Tuning an antibody against a bacterial DUF1653 protein

The target is a bacterial DUF1653 domain-containing protein, possibly just one domain of it. The binder is an antibody Fv, numbered sequentially along each chain.

Target sequence: MSMKTGLYRHYKGKDYFVFQIAHHSETHEPLVVYRCLYGDYSWWVRPMDMFTESVELAGESIARFRFVRELDEQEIRQYAAPAVGDGALE

Starting binder: VH: EVQLVQSGAEVKKPGASVKVSCKASGYTFTSSAMHWVRQAPGQGLEWIGGINAYFRKTFYRRKFQGRVTMTADTSTSTVYMELSSLRSEDTAVYYCARNKHGHNFIAYWGQGTLVTVSS VL: DVQVTQSPSSLSASVGDRVTITCRSSESVDDNDHINILSWYLHKPGKAPQLLIYEISNRASGVPDRFSGSGSGTDFTLTISSLQPEDFATYYCQQTDGDDSTFGQGTKVEIK

Backbone model:
């Protein structure tokens, strides 16, 4: 299974930027690297199978994260910007 | 250490506006949201809204939509909250509050600014 | 708007008592998808609020281990295992989805 990078929407209405697919260094499992586009814009990693899964709501199977569109170059520069802080990452 | 220092107490008449400042120091990042929370006498904490200065996004509680404006000056690390059409019910201590970097929970609070609305 | 209701609104207790405060949110808290996060704060008159518990059960730095948080779904609890003199304050739970936030109405813990 392959995924597009770009804008995704969670079934509860929140948006996420899928930046890249990485691979776990020991297991080689594909991992989705993504960012919340709300709140504090936190970065997360999730196994691809879990990111692409469906959920059951009201008798319907719907995507947990639905692909919306690719992002343009300006949006990618904005949303992929590295953390800026006191120099220490946590 | 992160410090949030707010502007001084204000006394206003009904119908006026107030602008409270919150200067952040002890950090160099811009991606964390700054929130404003108030407490009226005898009442609990009430979230007003927030701003993410880097992404230039504001979020306001519906009750305050149309009366509140939040802005930021990243060159001075200062966030502002302006509340217009003041009423006596707006008398409160107003706090700025900031998330822990990379998280959605408030970790740092300003000292509070008393705004008194009276005729 | 999300509704957040604390119980009780106030209580009287003695030093050494175990105190339990509950918080109910109208929307389920689900940390796995980073949506709907729950925290607890302490607030004393004349001072800024102070973070006690973040993300349901994690103590903030410097918070004594007599404070603990628990819960899931819509129902959450703050427990003070042995109340100390400095713990007489008002306690708030807070639910947030990152862009909107709701505090409970508060629970005042007073000396008996």

The site includes a basic patch (K12, K14, R46 and R64, around H10), a loop running from Y38 to Y41, and an acidic tail ending at E90. All structures here are computer models, and the binding outcomes are predictions drawn from them, not measurements. Each mutant is compared with the current lead, the best design so far.

1. Heavy-chain T28 hydrogen-bonds to the backbone of target G85. Is the T28V mutant a weaker or stronger partner? Prediction: apparently neither. Valine rests against target G85 and D86, perhaps offsetting the lost bond. The starting design remains the current lead.

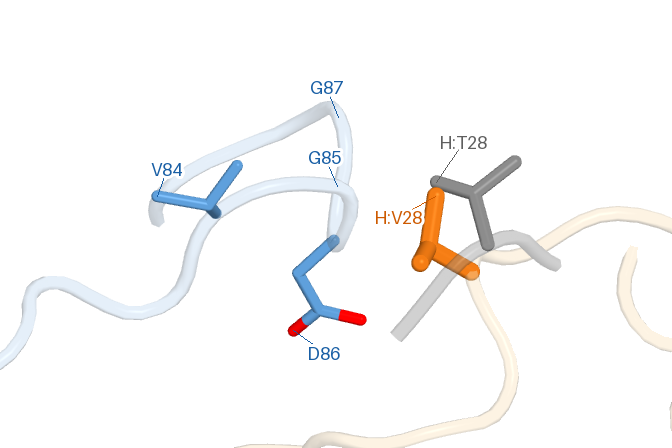
Heavy-chain T28V near target V84, G85 and D86, with the old side chain gray, the new one orange and target residues blue. In every panel, a dashed line is a polar contact in that particular model; a bond that most other predictions lack is treated as absent in the text.

2. Heavy-chain F55 lies against target Y41 and Y79, while light-chain G98 grazes Y38 and G39. How would F55I + G98I change engagement? Prediction: it weakens, so the lead stands. Heavy-chain I55 keeps only Y41, light-chain I98 meets Y38, and some heavy-chain contacts with target D40 disappear. Either mutation could be responsible.

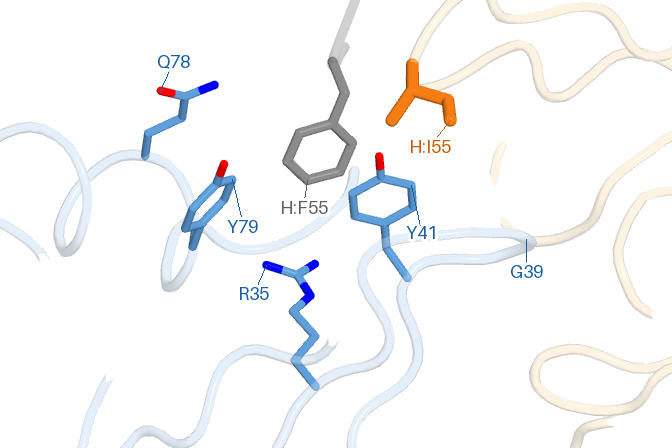
Heavy-chain F55I with target R35, Y41, Q78 and Y79.

3. Light-chain H34 hydrogen-bonds to target Y34 and touches C36 and W44, while light-chain N36 has no steady partner. With H34Y + N36D, would the binder hold on more firmly? Prediction: yes, and this becomes the current lead. The new tyrosine touches only W44, and the aspartate forms a salt bridge with target K12. Matching the basic patch's charge plausibly helps, though neither mutation is tested alone.

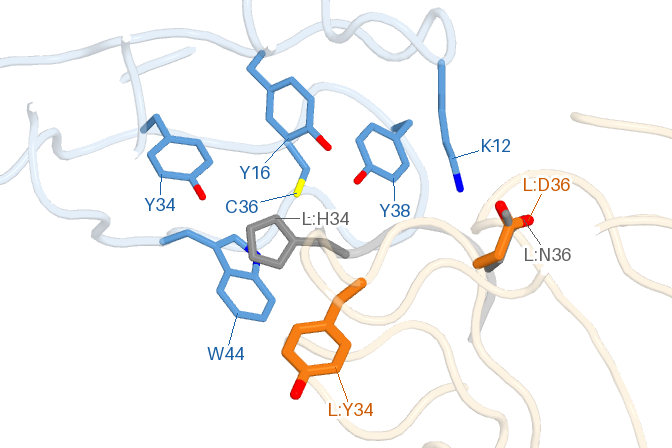
Light-chain H34Y + N36D with target K12, Y34, C36 and W44.

4. Heavy-chain F55 contacts target R35, Y41 and Y79. Light-chain D33 hydrogen-bonds to target H10 and pairs with R46 and R64. What happens with F55N + D33N? Prediction: binding gets much weaker, and the pair is dropped. Heavy-chain N55 hydrogen-bonds to Y41, while light-chain N33 merely leans on R46. Losing the H10 and R64 links, the aromatic packing and several contacts with target D40 may add up.

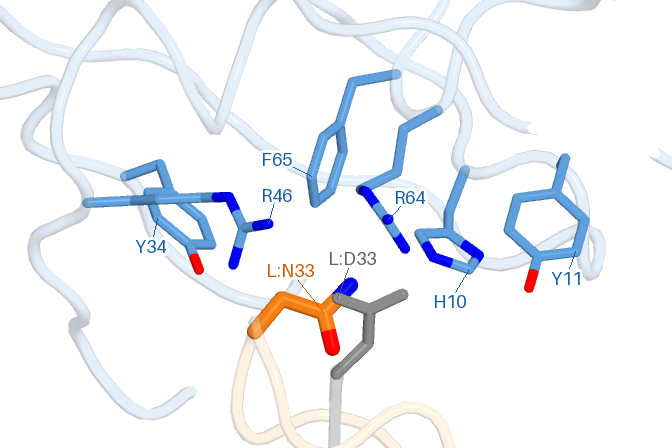
Light-chain D33N with target H10, R46 and R64.

5. Heavy-chain S32 hydrogen-bonds to target D40. Is S32Y tolerated without loss of affinity? Prediction: yes, affinity even improves, giving a new lead. Tyrosine packs against D40, and although several hydrogen bonds to that residue vanish, heavy-chain R98, K100 and H101 gain contacts with target E90. The larger side chain may help the neighboring loop settle against the acidic tail.

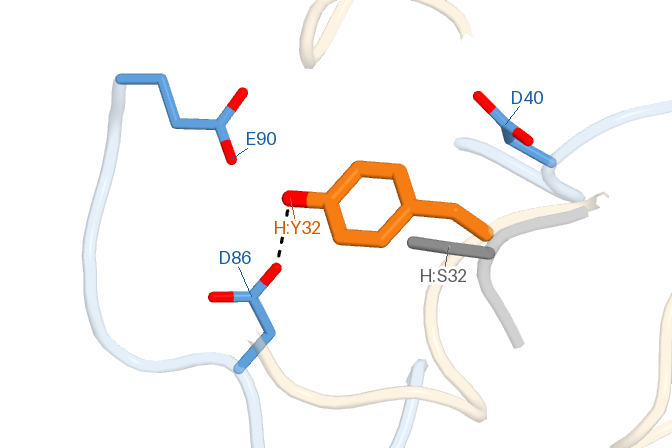
Heavy-chain S32Y with target D40, D86 and E90.

6. Light-chain D33 hydrogen-bonds to target H10 and forms a salt bridge with R64. Is D33S an upgrade? Prediction: more of a sidegrade, so D33 stays. Serine hydrogen-bonds to both partners, and light-chain D30 and N32 add contacts nearby. The charge seems dispensable when those polar links survive.

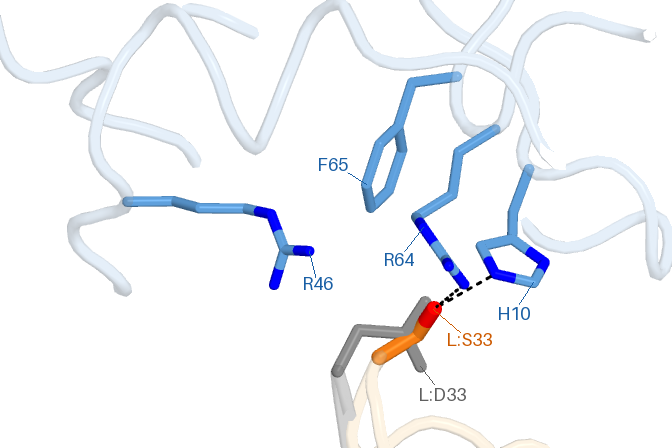
Light-chain D33S with target H10, R46, R64 and F65.

7. Heavy-chain Y32 sits against target D40. Is the Y32H mutant a weaker or stronger partner? Prediction: neither, it appears, and the lead keeps Y32. Histidine makes the same contact, suggesting that a smaller ring can do the job.

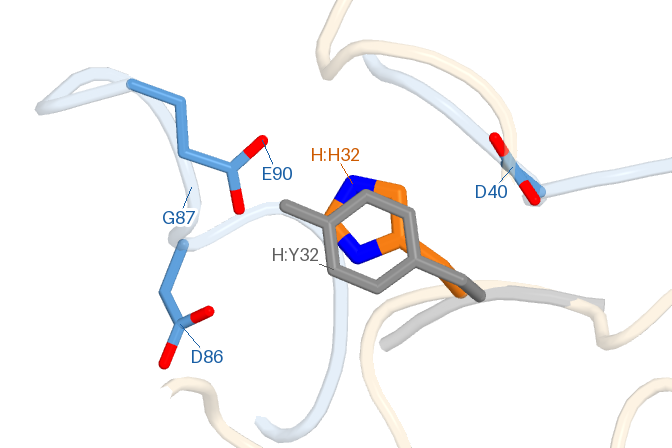
Heavy-chain Y32H with target D40, D86 and E90.

8. Heavy-chain Y108 hydrogen-bonds to target E90, while light-chain D30 bonds to target Y11 and pairs with R64. How would Y108K + D30F change engagement? Prediction: it weakens, and neither is kept. The lysine finds no steady partner despite its positive charge, and the phenylalanine rests on target K12. Lost polar contacts at both the tail and the basic patch are a likely cause.

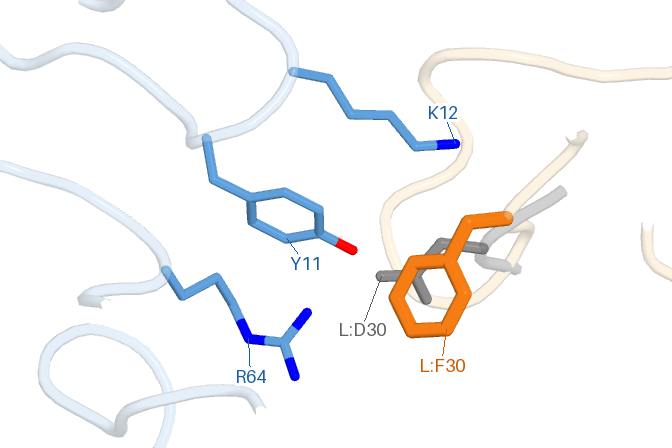
Light-chain D30F with target Y11, K12 and R64.

9. Heavy-chain T28 now only brushes target V84. Would T28N give a firmer hold? Prediction: no, about as firm as before, so T28 stays. Asparagine just skims target D86. Like the earlier valine, it suggests that this edge position contributes little.

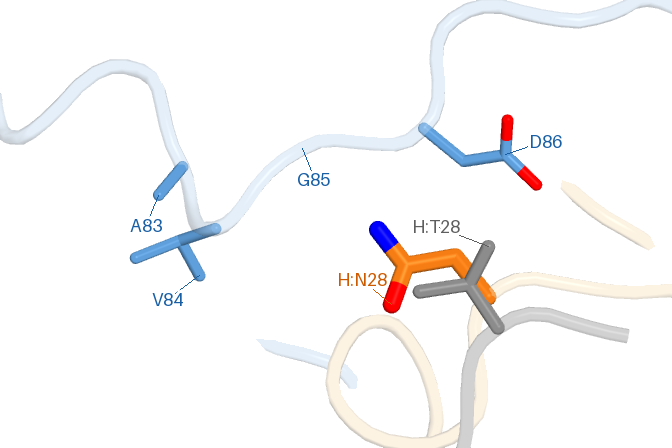
Heavy-chain T28N with target V84, G85 and D86.

10. Heavy-chain N52 bonds to the backbone of target G39 and touches Y41, while light-chain D33 holds H10 and R64. What happens with N52D + D33G? Prediction: binding gets much weaker, and the lead stands. Heavy-chain D52 hydrogen-bonds to Y41 in place of G39, and glycine makes only glancing contacts. Removing the polar side chain may hurt, as may placing an acid near target D40.

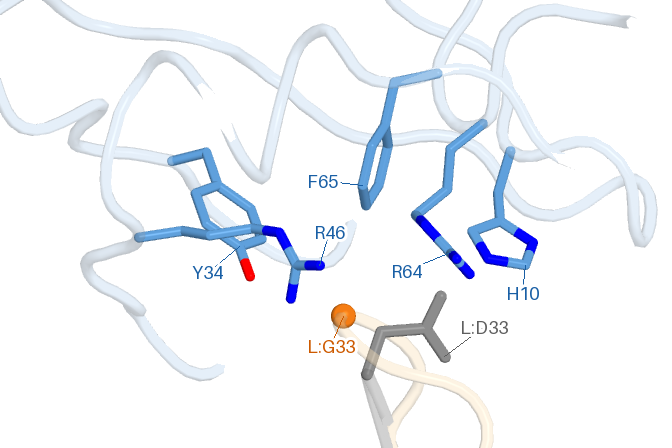
Light-chain D33G with target H10, Y34, R46, R64 and F65.

11. Heavy-chain Y32 touches target D40, and heavy-chain F55 touches R35 and Y41. Is Y32H + F55Q tolerated without loss of affinity? Prediction: yes, with affinity about unchanged, so the lead stays. Histidine keeps the D40 contact and glutamine keeps Y41. Position 55 apparently need not be aromatic, at least in this pairing.

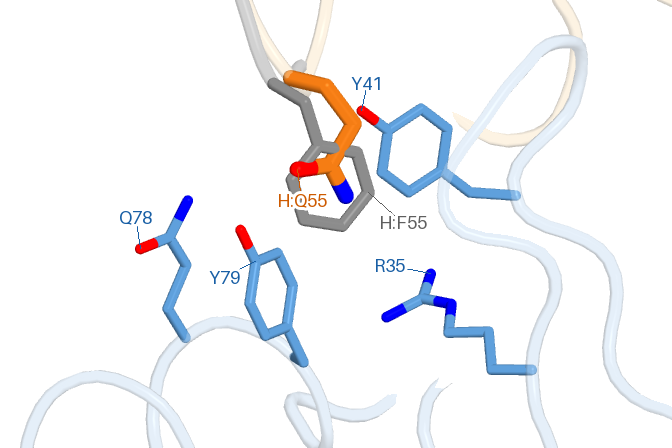
Heavy-chain F55Q with target R35, Y41, Q78 and Y79.

12. Heavy-chain K57 hardly reaches target Y41, while light-chain D97 forms a salt bridge with target K14. Is K57H + D97L an upgrade? Prediction: yes, and it becomes the current lead. Histidine packs against Y41, leucine lies along target K12, and heavy-chain T28 and A33 gain contacts with V84 and G39. Added packing may outweigh the lost salt bridge, but the credit cannot be divided.

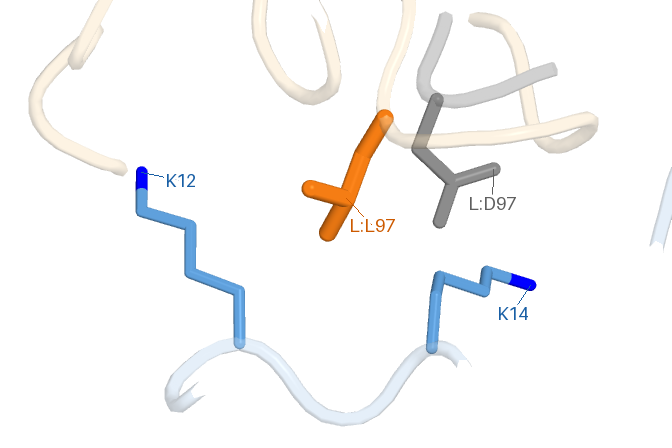
Light-chain D97L with target K12 and K14.

13. Heavy-chain F55 nestles among target R35, Y41, Q78 and Y79. Light-chain N32 hydrogen-bonds to target R46 and E53 and touches R64. Is the F55I + N32P mutant a weaker or stronger partner? Prediction: far weaker, it appears, and it is dropped. Its placement on the target is too uncertain to read contacts from. Proline lacks asparagine's polar group and might distort the loop, but F55I could also contribute.

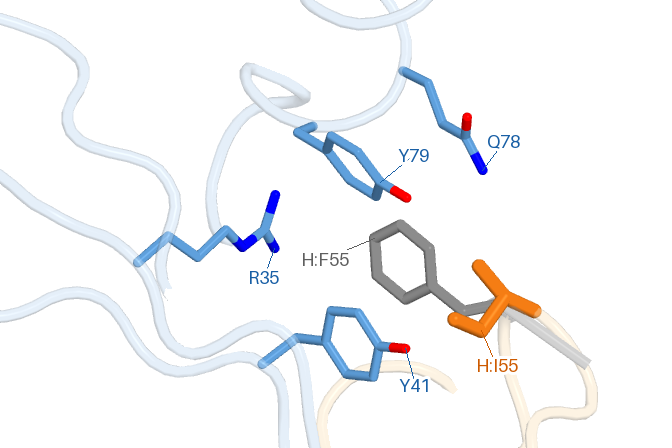
Heavy-chain F55I, overlaid on the lead's pose, with target R35, Y41, Q78 and Y79.

14. Heavy-chain K100 touches target E90 and bonds to its backbone, while light-chain L97 rests on target K12. How would K100F + L97D change engagement? Prediction: it weakens, so the lead holds. Phenylalanine touches E90 without the hydrogen bond. Aspartate regains the salt bridge to target K14, but contacts with G39 are lost nearby. The restored bridge seems insufficient to cover these losses.

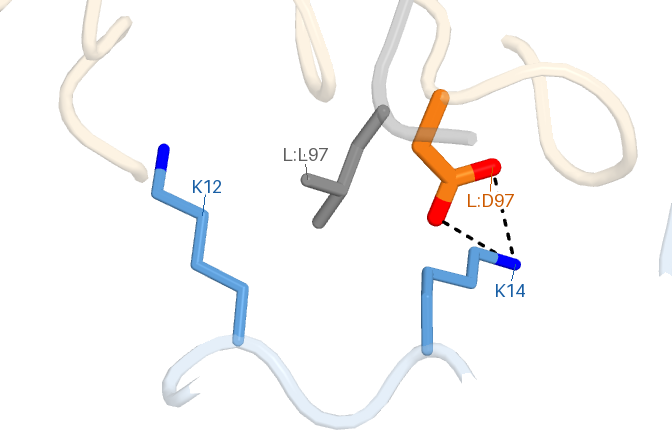
Light-chain L97D with target K12 and K14.

15. Heavy-chain Y32 touches target D40 and hydrogen-bonds to D86, while heavy-chain H101 contacts G87 and E90. Would Y32N + H101R hold on more firmly? Prediction: no, about as firmly, and the lead is unchanged. Asparagine hydrogen-bonds to D40, and arginine pairs with D86 while retaining E90. Lost packing on target Y79 and R64 may cancel these gains.

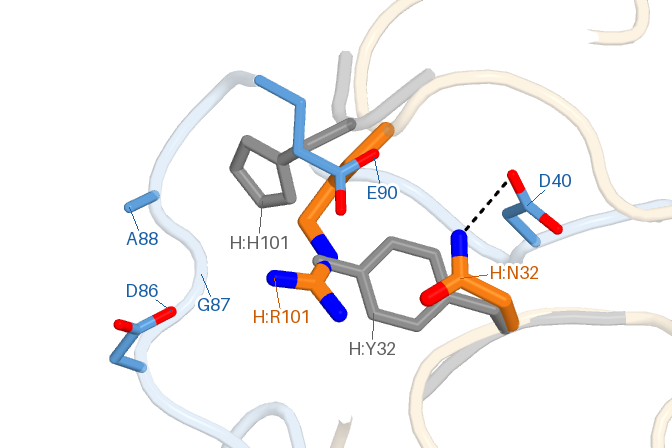
Heavy-chain Y32N + H101R with target D40, D86, G87 and E90.

16. Heavy-chain S31 hydrogen-bonds to the backbone of target V84, and light-chain L97 touches K12. What happens with S31F + L97K? Prediction: binding drops sharply, and both are discarded. Phenylalanine lies against target A83 and V84, lysine still touches K12, and heavy-chain K100 and H101 lose hydrogen bonds to E90. The ring may displace the tail, or the basic patch may repel the lysine.

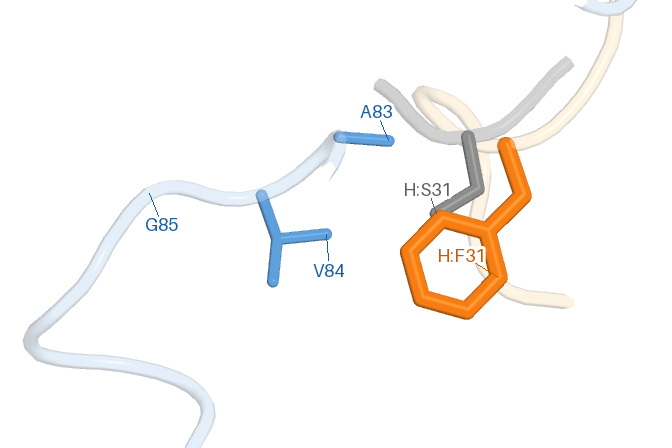
Heavy-chain S31F with target A83, V84 and G85.

17. Light-chain D36 and D99 form salt bridges with target K12 and K14 respectively, and D99 also contacts Y38 and G39. Is D36Q + D99M tolerated without loss of affinity? Prediction: no, much affinity is lost, and the lead stands. No reliable bound arrangement emerges, so the new contacts are unknown. Removing two acids that face lysines is a plausible cause.

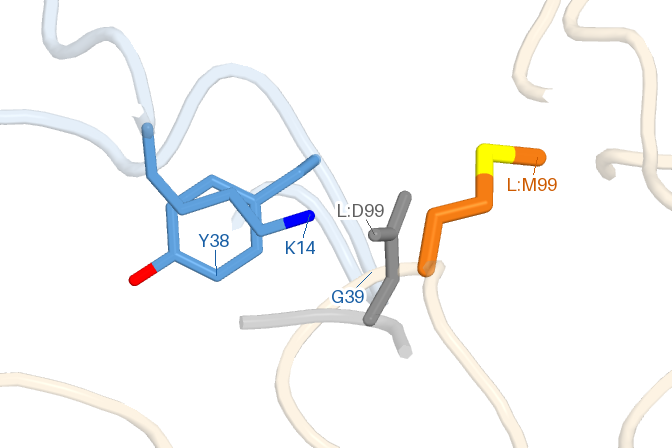
Light-chain D99M with target K14, Y38 and G39.

The best design overall is mutant 12, carrying heavy-chain S32Y + K57H and light-chain H34Y + N36D + D97L. It is predicted to bind far better than the start, and its interface is modeled with confidence.

Final binder: VH: EVQLVQSGAEVKKPGASVKVSCKASGYTFTSYAMHWVRQAPGQGLEWIGGINAYFRHTFYRRKFQGRVTMTADTSTSTVYMELSSLRSEDTAVYYCARNKHGHNFIAYWGQGTLVTVSS VL: DVQVTQSPSSLSASVGDRVTITCRSSESVDDNDYIDILSWYLHKPGKAPQLLIYEISNRASGVPDRFSGSGSGTDFTLTISSLQPEDFATYYCQQTLGDDSTFGQGTKVEIK

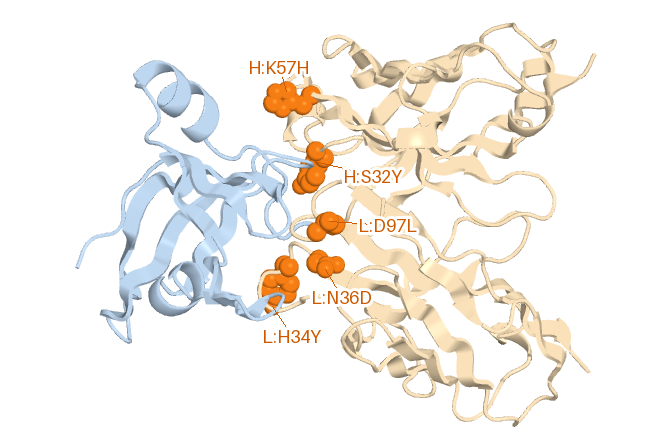
The final complex, with the target pale blue, the binder pale orange and side chains that differ from the start as orange spheres.

At the target's basic patch, the predictions favor acidic and polar light-chain residues: D36 facing K12, D99 facing K14, D30 and D33 facing R64, and N32 bonding to R46 and E53. Serine also serves at light-chain 33, where it preserves the links to H10 and R64. Light-chain 97 appears to suit leucine, though it only ever changes alongside another position.

Around target D40 and Y41, they favor heavy-chain packing. Tyrosine beats serine at position 32, the only gain traced to a single mutation, and histidine does about as well. Heavy-chain N52, F55 and H57 surround Y41, with glutamine tolerated at 55. At the tail, the favored arrangement has basic and hydrogen-bonding residues, heavy-chain R98, K100, H101 and Y108, gathered around target E90.

The predictions argue against stripping polar contacts from the basic patch or E90. Other changes to be wary of are asparagine or glycine at light-chain 33, proline at light-chain 32, lysine at light-chain 97, and heavy-chain S31F, N52D and F55I. Each appears only in a double mutant, so its individual cost remains uncertain.